# Editing an antibody Fv against a Mannheimia LprI-like protein

The target is a lysozyme inhibitor LprI-like N-terminal domain-containing protein from Mannheimia.

Target sequence (possibly one domain of the protein): MKKYALLIMLPAMATAEVNYSSTFIKCRSNESNNVDLANCISEETNRQEKRLNKVYNQYLKTLSPNHSKAFKEAQRAWIKYKDLSVKAAAMEYEGGSLAGISSSYKYMDMTIEKADEIEKLLKEANSR

Starting Fv, numbered sequentially along each chain: VH: EVQLLESGGGLVQPGGSLRLSCAASGFTSDLRAMNWVRQAPGKGLEWVSSIRVIIGFTYYADSVKGRFTISRDNSKNTLYLQMNSLRAEDTAVYYCAGGETSTYFNVWGQGTTVTVSS VL: DIQMTQSPSSLSASVGDRVTITCRSSQRIDDDLNWYQQKPGKAPKLLIFVADTLQSGVPSRFRGSGSETDFTLTISGLQPEDSATYYCQQYESLPLTFGGGTKVEIK

In silico complex, binder last:
């Protein structure tokens, strides 16, 4: 009883869930096949790439030149890490249709997570 | 710097097909999204299609869905536009454009001209 | 689709003048707007992105402003090389759409 209650709490508290837009959540809930789900993912990725670019450029404007240079270098390294992570996600399914969905989710999820991270940094910078 | 060079334009009859190419050179690792943008004679700019370089997500204007296919050869740093069922209204200069984000086009090619005429 | 309406369609001004070009979207687009310059026979060139951020290498006489539905490109101290057609472009949603263009001529 106690062990199962902890397991239920741990999944809910783990916050492994990515902060998807309400548009994506609605799109995904209506789709039952990989092609239609792939469309939901690509559309959300487009929205989240827009958000990432906006918060990134706004955050850079709050930084000194040296800090901006260091942050750009970190972002370039993260891009390489994302590219490799997406490739690794695809390899879990050896090039089948699930490989496409897995790599697509990874690409989208990493984009959202980075946008969330930078957005938090921007809000902190603006509150000073 | 990244440089983009389009090719494959020409004269084609309605209902015909044509394949455009866009070769990328220079610091191509900074090229994250690529697009086709067209301009009819004496008219403004119209977005046609986009592709995300690494993941391969594709996006199309409604006017070309089902007729045009955007693709990329990762090994050659080359973007393609396969144009099928061509119509007179597809007559335009076609630009290859893109850059380090999907939100603006900071690199443009010179354009290639497609004329659809009987 | 988000319609982008530019005004005026053309204008004529003298070297040194302050020129204002407006762009209105049919829907709220936050600040998801770019400005491009196109000279005759040439490809477009990015001037401004995210409504007000100057692209590297663009002269400081160019300034973008606005948000939501109303946007402005201002050229302060017009130069002969600024003779071109200017386009706004929204990226709030697909399809990406451009304004009809504003042709700027030197008098």
């Amino acid at each position: 009883m106690k062990k199962y209650a902890l397991l239920i709490m741990l999944p809910a508290m783990a916050t492994a869930e990515v902060n998807y837009s309400s548009t994506f959540i609605k799109c995904r809930s209506n789709e039952s096949n990989n092609v239609d789900l792939a469309n939901c993912i690509s559309e959300e990725t487009n929205r989240q790439e827009k958000r990432l670019n906006k918060v990134y450029n706004q955050y850079l404007k709050t930084l000194s030149p040296n800090h901006s240079k260091a942050f750009k270098e970190a972002q370039r390294a993260w891009i390489k890490y994302k590219d490799l992570s997406v490739k690794a996600a695809a390899m879990e399914y050896e090039g089948g249709s699930l490989a496409g969905i897995s790599s697509s989710y990874k690409y989208m999820d990493m984009t959202i997570e980075k946008a969330d991270e930078i957005e938090k940094l921007l809000k902190e910078a603006n509150s000073r | 710097e990244v440089q983009l060079l389009e090719s494959g334009g020409g004269l084609v009859q309605p209902g015909g097909s044509l394949r455009l190419s866009c070769a990328a050179s220079g610091f191509t690792s900074d090229l994250r999204a690529m697009n086709w943008v067209r301009q009819a004679p004496g008219k403004g700019l119209e977005w046609v299609s986009s592709i995300r370089v690494i993941i391969g997500f594709t996006y199309y204007a409604d006017s070309v869905k089902g007729r045009f296919t955007i693709s990329r050869d990762n090994s050659k740093n080359t973007l393609y536009l396969q144009m099928n069922s061509l119509r007179a209204e597809d007559t335009a200069v076609y630009y290859c454009a893109g850059g380090e984000t999907s939100t603006y086009f900071n690199v443009w090619g010179q354009g290639t001209t497609v004329t659809v005429s009987s | 689709d988000i319609q982008m309406t530019q005004s005026p369609s053309s204008l004529s001004a003298s070297v040194g003048d302050r020129v204002t070009i407006t762009c209105r979207s049919s829907q709220r687009i936050d600040d998801d707007l770019n400005w491009y310059q196109q000279k005759p026979g040439k490809a477009p060139k990015l001037l401004i992105f995210v409504a007000d951020t100057l692209q590297s290498g663009v002269p400081s006489r160019f300034r973008g402003s606005g948000s939501e539905t109303d946007f402005t490109l201002t050229i302060s101290g017009l130069q002969p090389e600024d003779s071109a057609t200017y386009y706004c472009q929204q990226y709030e949603s697909l399809p990406l759409t451009f304004g009809g263009g504003t042709k700027v001529e030197i008098k």

All structures and binding effects described here were computed rather than measured.

1. Serine was put in place of VH Arg52, in CDR-H2, and predicted affinity fell sharply. The arginine had formed a salt bridge with target Glu49 and a hydrogen bond with target Asn46. Serine is uncharged and probably too short to reach them, although it could not be placed with confidence, so its own contacts are uncertain. The starting design was kept.

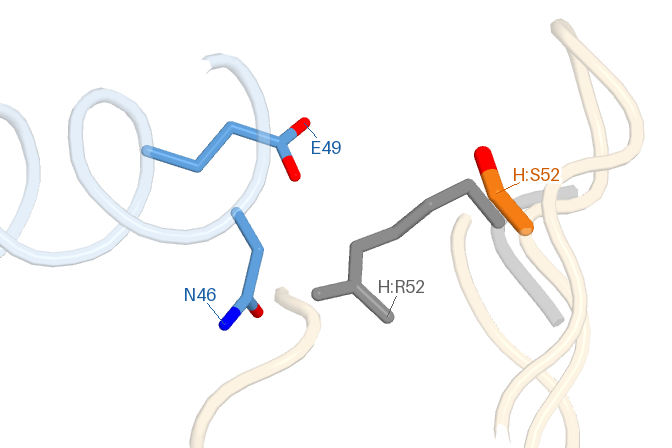
Serine in place of VH Arg52 near target Asn46 and Glu49, with the old side chain gray, the new one orange and target residues blue. Throughout, dashed lines are the polar contacts of just the one model drawn; only those that persist from model to model count as bonds in the text.

2. Glutamate in place of VL Leu96, in CDR-L3, was favored by the calculation. Neither residue made a steady contact with the target, and VL Asp32 lost its salt bridge to target Lys50, so the contacts do not explain the gain. One possibility is that extra negative charge suits a surface bearing target Lys50 and Lys54. This became the best design so far.

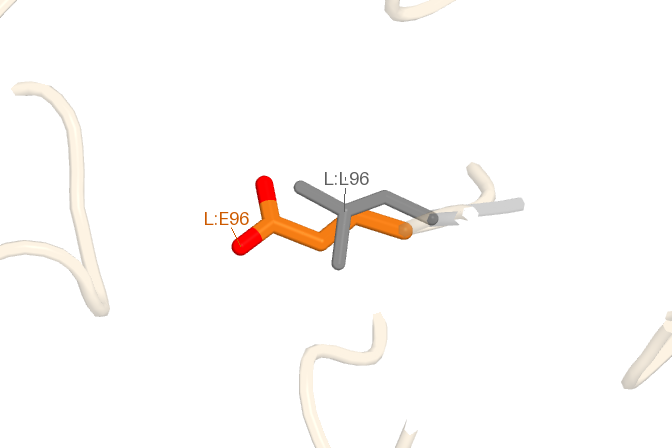
Glutamate in place of VL Leu96, with no target residue close enough to be drawn.

3. Isoleucine in place of VH Phe57, in CDR-H2, was combined with leucine in place of VL Tyr91, in CDR-L3. Predicted binding was much weaker. The phenylalanine ring had lain against target Ile41, Ser42, Thr45 and Ser104, whereas isoleucine reached only Ser42, and nearby VH Ile55 lost its hold on target Ser103 and Ser104. VL Leu91 still rested on target Lys50, though the hydrogen bonding around that lysine shifted. The lost ring is the likelier cause, but the edits were not separated, and both were dropped.

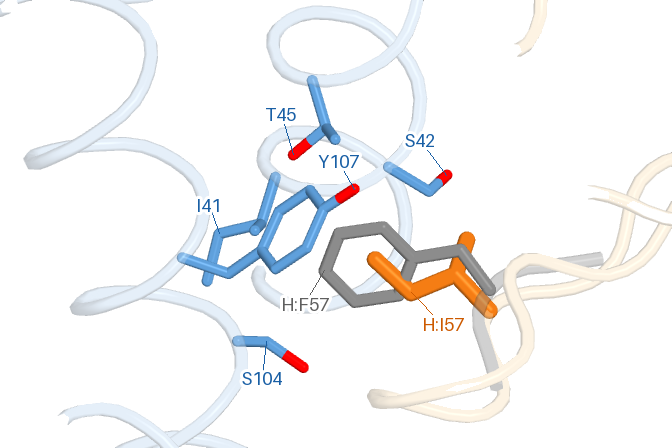
Isoleucine in place of VH Phe57, with target Ile41, Ser42, Thr45, Ser104 and Tyr107.

4. This trial put histidine in place of VH Tyr104 (CDR-H3), glycine in place of VL Asp31 (CDR-L1) and isoleucine in place of VL Thr53 (CDR-L2). Predicted affinity rose. VL Ile53 traded the threonine's hydrogen bond to target Lys61 for packing against both Lys61 and Asn57, a plausible gain because much of a lysine side chain is hydrocarbon. VH His104 only grazed target Asn53, as the tyrosine had. VL Gly31 gave up a faint contact with target Gln58, while neighboring VL Asp30 gained a backbone hydrogen bond with target Lys54. No single edit can be credited, and all three were carried forward.

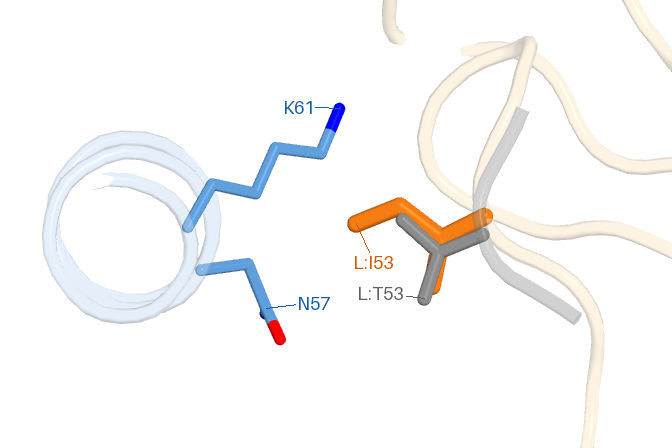
Isoleucine in place of VL Thr53, with target Asn57 and Lys61.

5. With asparagine in place of VL Asp32, in CDR-L1, predicted binding was about the same. The aspartate's salt bridge to target Lys54 disappeared, and the neutral amide only brushed Lys50 and Lys54. An exposed salt bridge can be worth little, because pairing the charges means stripping water from them, and that may apply here. The best design so far kept its aspartate.

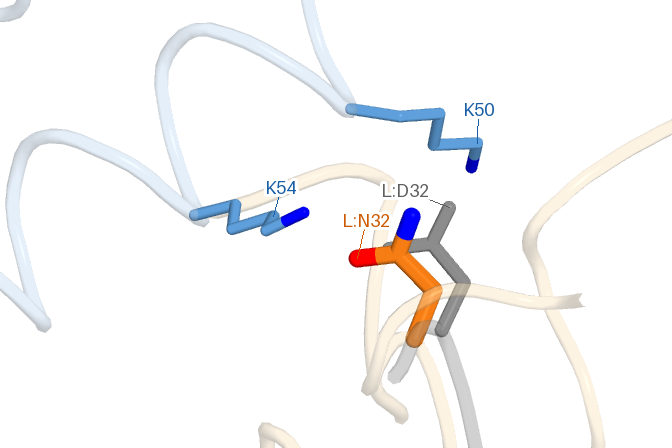
Asparagine in place of VL Asp32, with target Lys50 and Lys54.

6. Leucine in place of VH Phe57, phenylalanine in place of VL Tyr91 and isoleucine in place of VL Leu94 (CDR-L3) were together strongly disfavored by the calculation. VH Leu57 kept target Ser42 and Thr45 but missed Ile41 and Ser104, and VH Ile55 slipped off target Ser103. VL Phe91 still packed against target Lys50 but lacked the backbone hydrogen bond that Tyr91 had been making to it. VL Ile94 lay on target Asn46 as before. Thinner packing in CDR-H2 again seems the likeliest cost, and none of the edits was kept.

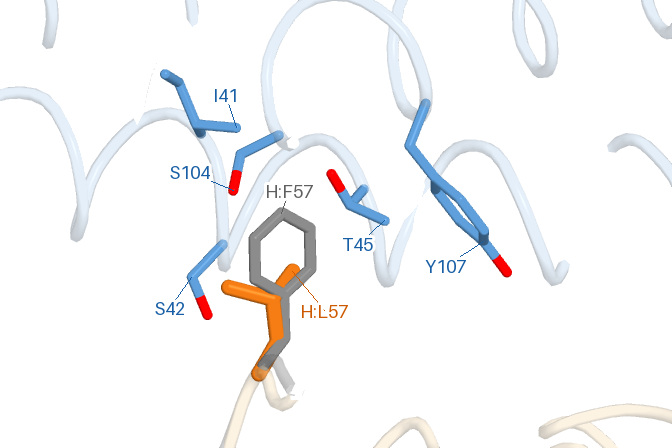
Leucine in place of VH Phe57, with target Ile41, Ser42, Thr45, Ser104 and Tyr107.

7. Tyrosine went in place of both VH Arg32, in CDR-H1, and VH Phe57, and predicted affinity fell steeply. The arginine had packed on target Ile79 and formed a salt bridge with Asp83, despite the like charge of nearby target Lys82. VH Tyr32 instead hydrogen-bonded to target Glu49, Lys82 and Tyr107. VH Tyr57 gained a hydrogen bond to target Ser104 but no longer packed against it or Ile41. The new hydrogen bonds apparently could not repay the lost charge pair and packing, though the blame cannot be divided. Both edits were discarded.

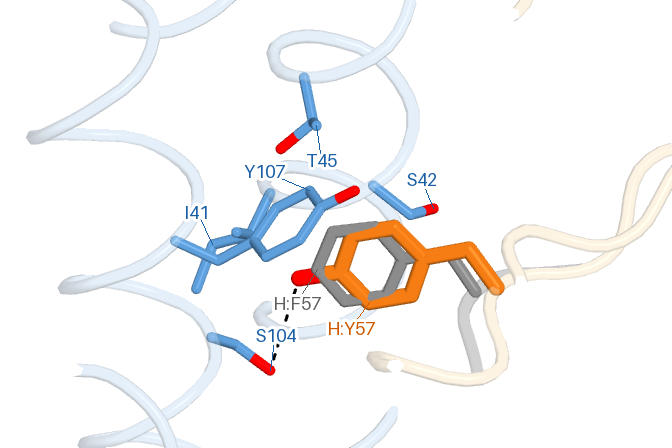
Tyrosine in place of VH Phe57, with target Ile41, Ser42, Thr45, Ser104 and Tyr107.

8. Asparagine in place of VL Asp52, in CDR-L2, left predicted affinity essentially unchanged. The salt bridge with target Lys61 became a hydrogen bond, which suggests that a neutral polar partner serves this lysine about as well as a charged one. The edit was not adopted.

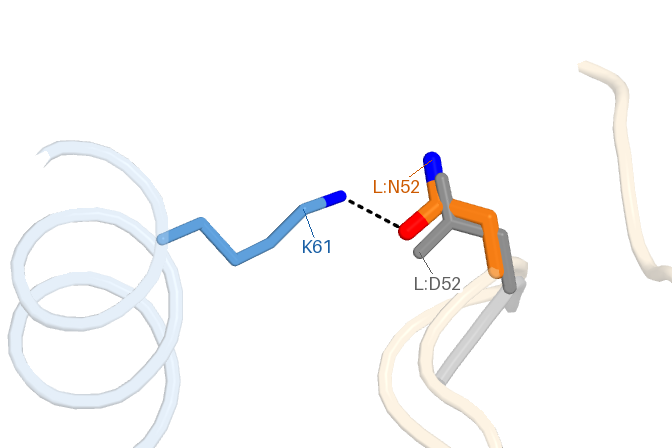
Asparagine in place of VL Asp52, with target Lys61.

9. Tyrosine in place of VH Ile55, in CDR-H2, made predicted binding far weaker. Isoleucine had nestled against target Ser103, Ser104 and Tyr107, while tyrosine lay against target Val86 instead. Its neighbors suffered too: VH Ile54 lost its packing on target Asp83, and VH Phe57 lost target Ile41. The ring was probably too large for the site and disturbed the seating of the loop, so isoleucine stayed.

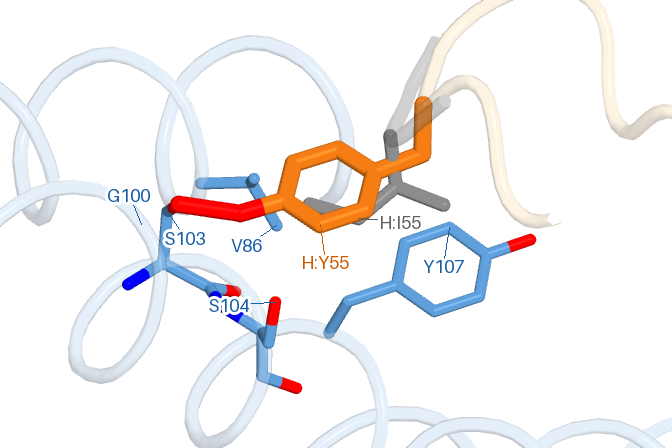
Tyrosine in place of VH Ile55, with target Val86, Gly100, Ser103, Ser104 and Tyr107.

10. Alanine in place of VH Thr103, in CDR-H3, was paired with valine in place of VL Tyr91, and predicted binding was stronger. Alanine lost the threonine's hydrogen bond to target Asn53 but still packed against Lys50 and Asn53. Valine preserved both the packing and the backbone hydrogen bond with target Lys50. With no contact gained, the cause is unclear, though smaller nonpolar side chains may fit more easily around the lysine. Both edits entered the best design so far.

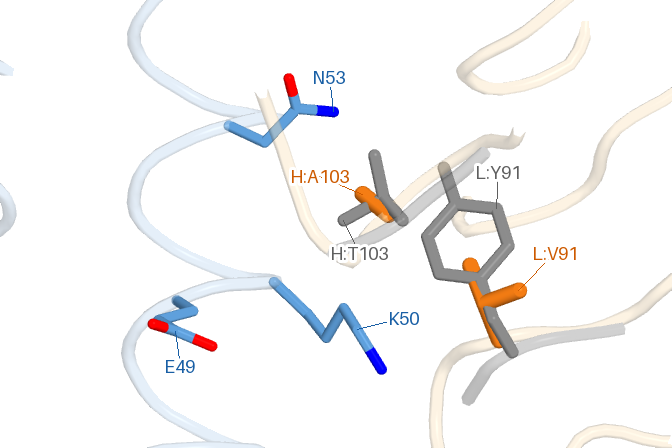
Alanine in place of VH Thr103 and valine in place of VL Tyr91, with target Glu49, Lys50 and Asn53.

11. The calculation heavily disfavored serine in place of VH Phe57 together with alanine in place of VH Ser102, in CDR-H3. VH Ser57 scarcely reached target Ser42, and VH Ile55 again lost target Ser103 and Ser104, although VH Ile54 picked up target Tyr107. VH Ala102 could not make the serine's hydrogen bond to target Glu49. The pattern resembled the earlier aliphatic replacements of Phe57, suggesting that the ring also helps to seat Ile55. Neither edit was retained.

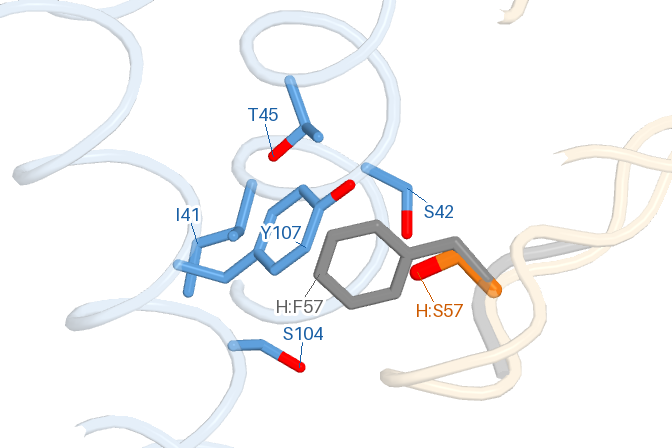
Serine in place of VH Phe57, with target Ile41, Ser42, Thr45, Ser104 and Tyr107.

12. Alanine in place of VH Ser102, now with asparagine in place of VL Asp32, produced no clear change in predicted affinity. The hydrogen bond to target Glu49 and the salt bridge to target Lys54 both gave way to glancing contacts. Since the asparagine had been neutral alone, both bonds appear dispensable, which points to the loss of VH Phe57 as the main cost in trial 11. The best design so far stood.

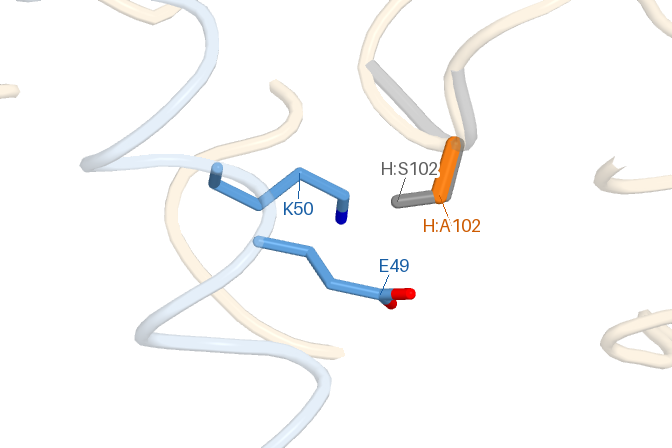
Alanine in place of VH Ser102, with target Glu49 and Lys50.

13. With valine in place of VH Phe57 and aspartate in place of VL Val91, predicted binding was far weaker. VH Val57 packed only on target Ser42, VH Ile55 came away from target Ser103 and Ser104, and VH Arg52 lost its packing against target Glu49. VL Asp91 formed no salt bridge with target Lys50 and lost the valine's packing and backbone hydrogen bond, so an opposite charge nearby did not guarantee a pairing. Either edit may have contributed, and both were dropped.

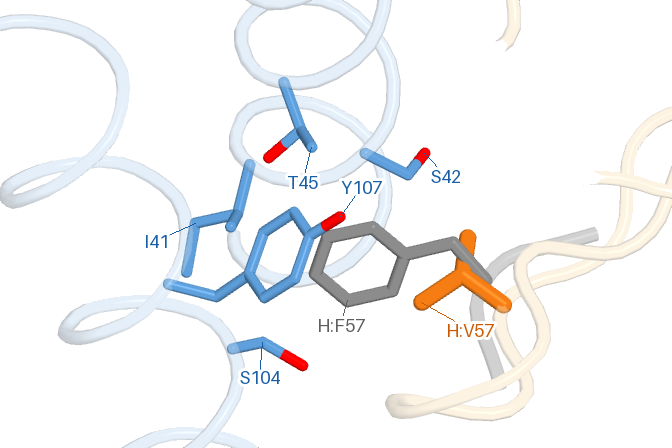
Valine in place of VH Phe57, with target Ile41, Ser42, Thr45, Ser104 and Tyr107.

14. Glutamine was put in place of VH Ala103 and histidine in place of VL Leu94. Predicted affinity fell. Each kept the old packing and added a hydrogen bond, VH Gln103 to target Asn53 and VL His94 to target Asn46. Meanwhile, packing against target Lys54 passed from VL Val50 to VL Asp30. These contacts do not readily explain the decline, though partly burying polar groups may have cost more than their bonds returned. The pair was set aside.

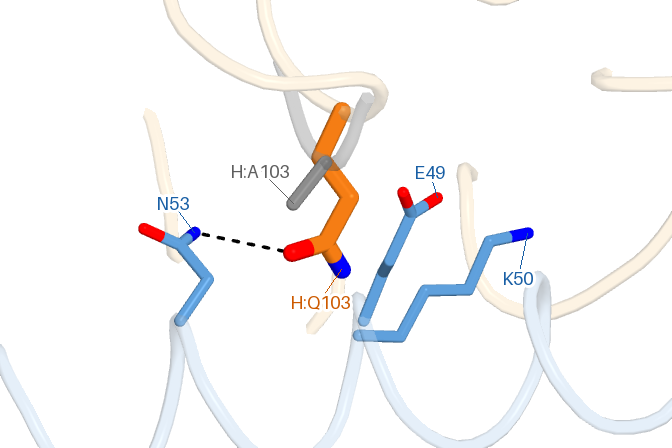
Glutamine in place of VH Ala103, with target Glu49, Lys50 and Asn53.

15. Isoleucine in place of VH Ser102, threonine in place of VL Asp52 and serine in place of VL Leu94 were jointly disfavored by the calculation. VH Ile102 packed on target Glu49 and Lys50 instead of hydrogen-bonding to Glu49, and adjacent VH Ala103 lost its packing on target Lys50 and Asn53, perhaps crowded out. VL Thr52 hydrogen-bonded to target Lys61, like the tolerated asparagine. VL Ser94 exchanged packing on target Asn46 for hydrogen bonds to Asn46 and Lys50. Other VL residues gained packing on target Lys54 and Asn57, but VL Asp30 lost its backbone hydrogen bond. The causes could not be separated, and no edit was kept.

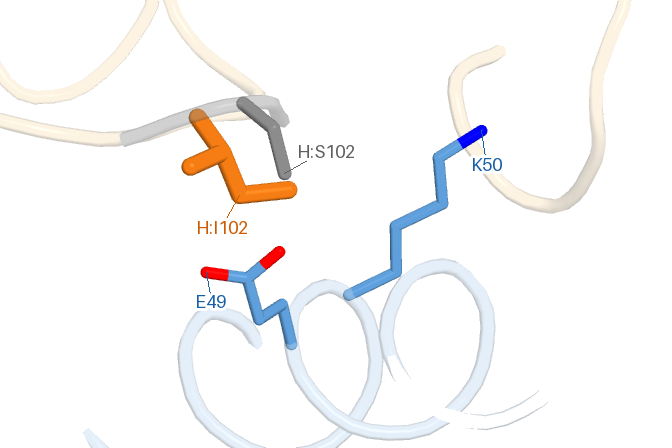
Isoleucine in place of VH Ser102, with target Glu49 and Lys50.

The best design overall came from trial 10, and its predicted binding was much stronger than that of the starting Fv. It carried VH Ala103 and His104 and VL Gly31, Ile53, Val91 and Glu96. In its confidently modelled interface, VL Glu96 formed a salt bridge with target Lys50 that had not been evident when the edit was made.

Final sequence: VH: EVQLLESGGGLVQPGGSLRLSCAASGFTSDLRAMNWVRQAPGKGLEWVSSIRVIIGFTYYADSVKGRFTISRDNSKNTLYLQMNSLRAEDTAVYYCAGGETSAHFNVWGQGTTVTVSS VL: DIQMTQSPSSLSASVGDRVTITCRSSQRIDGDLNWYQQKPGKAPKLLIFVADILQSGVPSRFRGSGSETDFTLTISGLQPEDSATYYCQQVESLPETFGGGTKVEIK

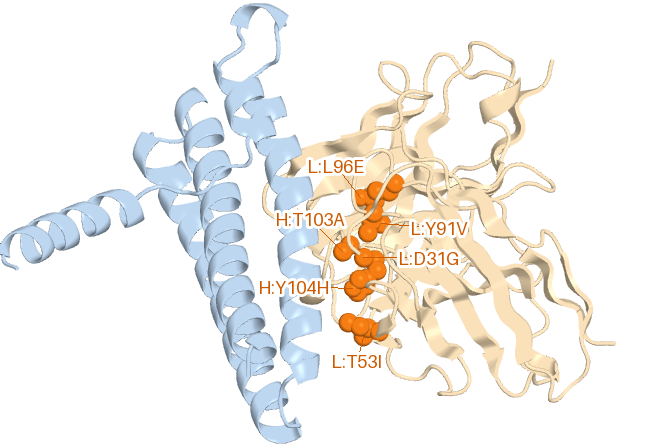
The whole final complex, with the target pale blue, the Fv pale orange and side chains that differ from the start as orange spheres.

On this helical surface, the predictions favor preserving CDR-H2. They call for a long, positive side chain at VH Arg52, facing target Glu49 and Asn46, and a compact hydrophobic one at VH Ile55, against target Ser103, Ser104 and Tyr107. They also favor phenylalanine at VH position 57, spanning target Ile41, Ser42, Thr45 and Ser104: every replacement came with a large predicted loss, though always alongside other edits. VH Arg32, paired with target Asp83, seems worth keeping on thinner evidence.

Around the target's lysines, the calculation favored glutamate at VL position 96 and, as parts of combined edits, small nonpolar residues at VH 103 and VL 91 beside Lys50 and isoleucine at VL 53 against Asn57 and Lys61. The charges of VL Asp32 and Asp52 appeared optional. The predictions argue against shrinking VH Arg52 or putting a bulky ring at VH 55 and, more tentatively, against a large residue at VH 102 or polar ones at VL 91 and 94. Added hydrogen bonds were no reliable guide to stronger predicted binding.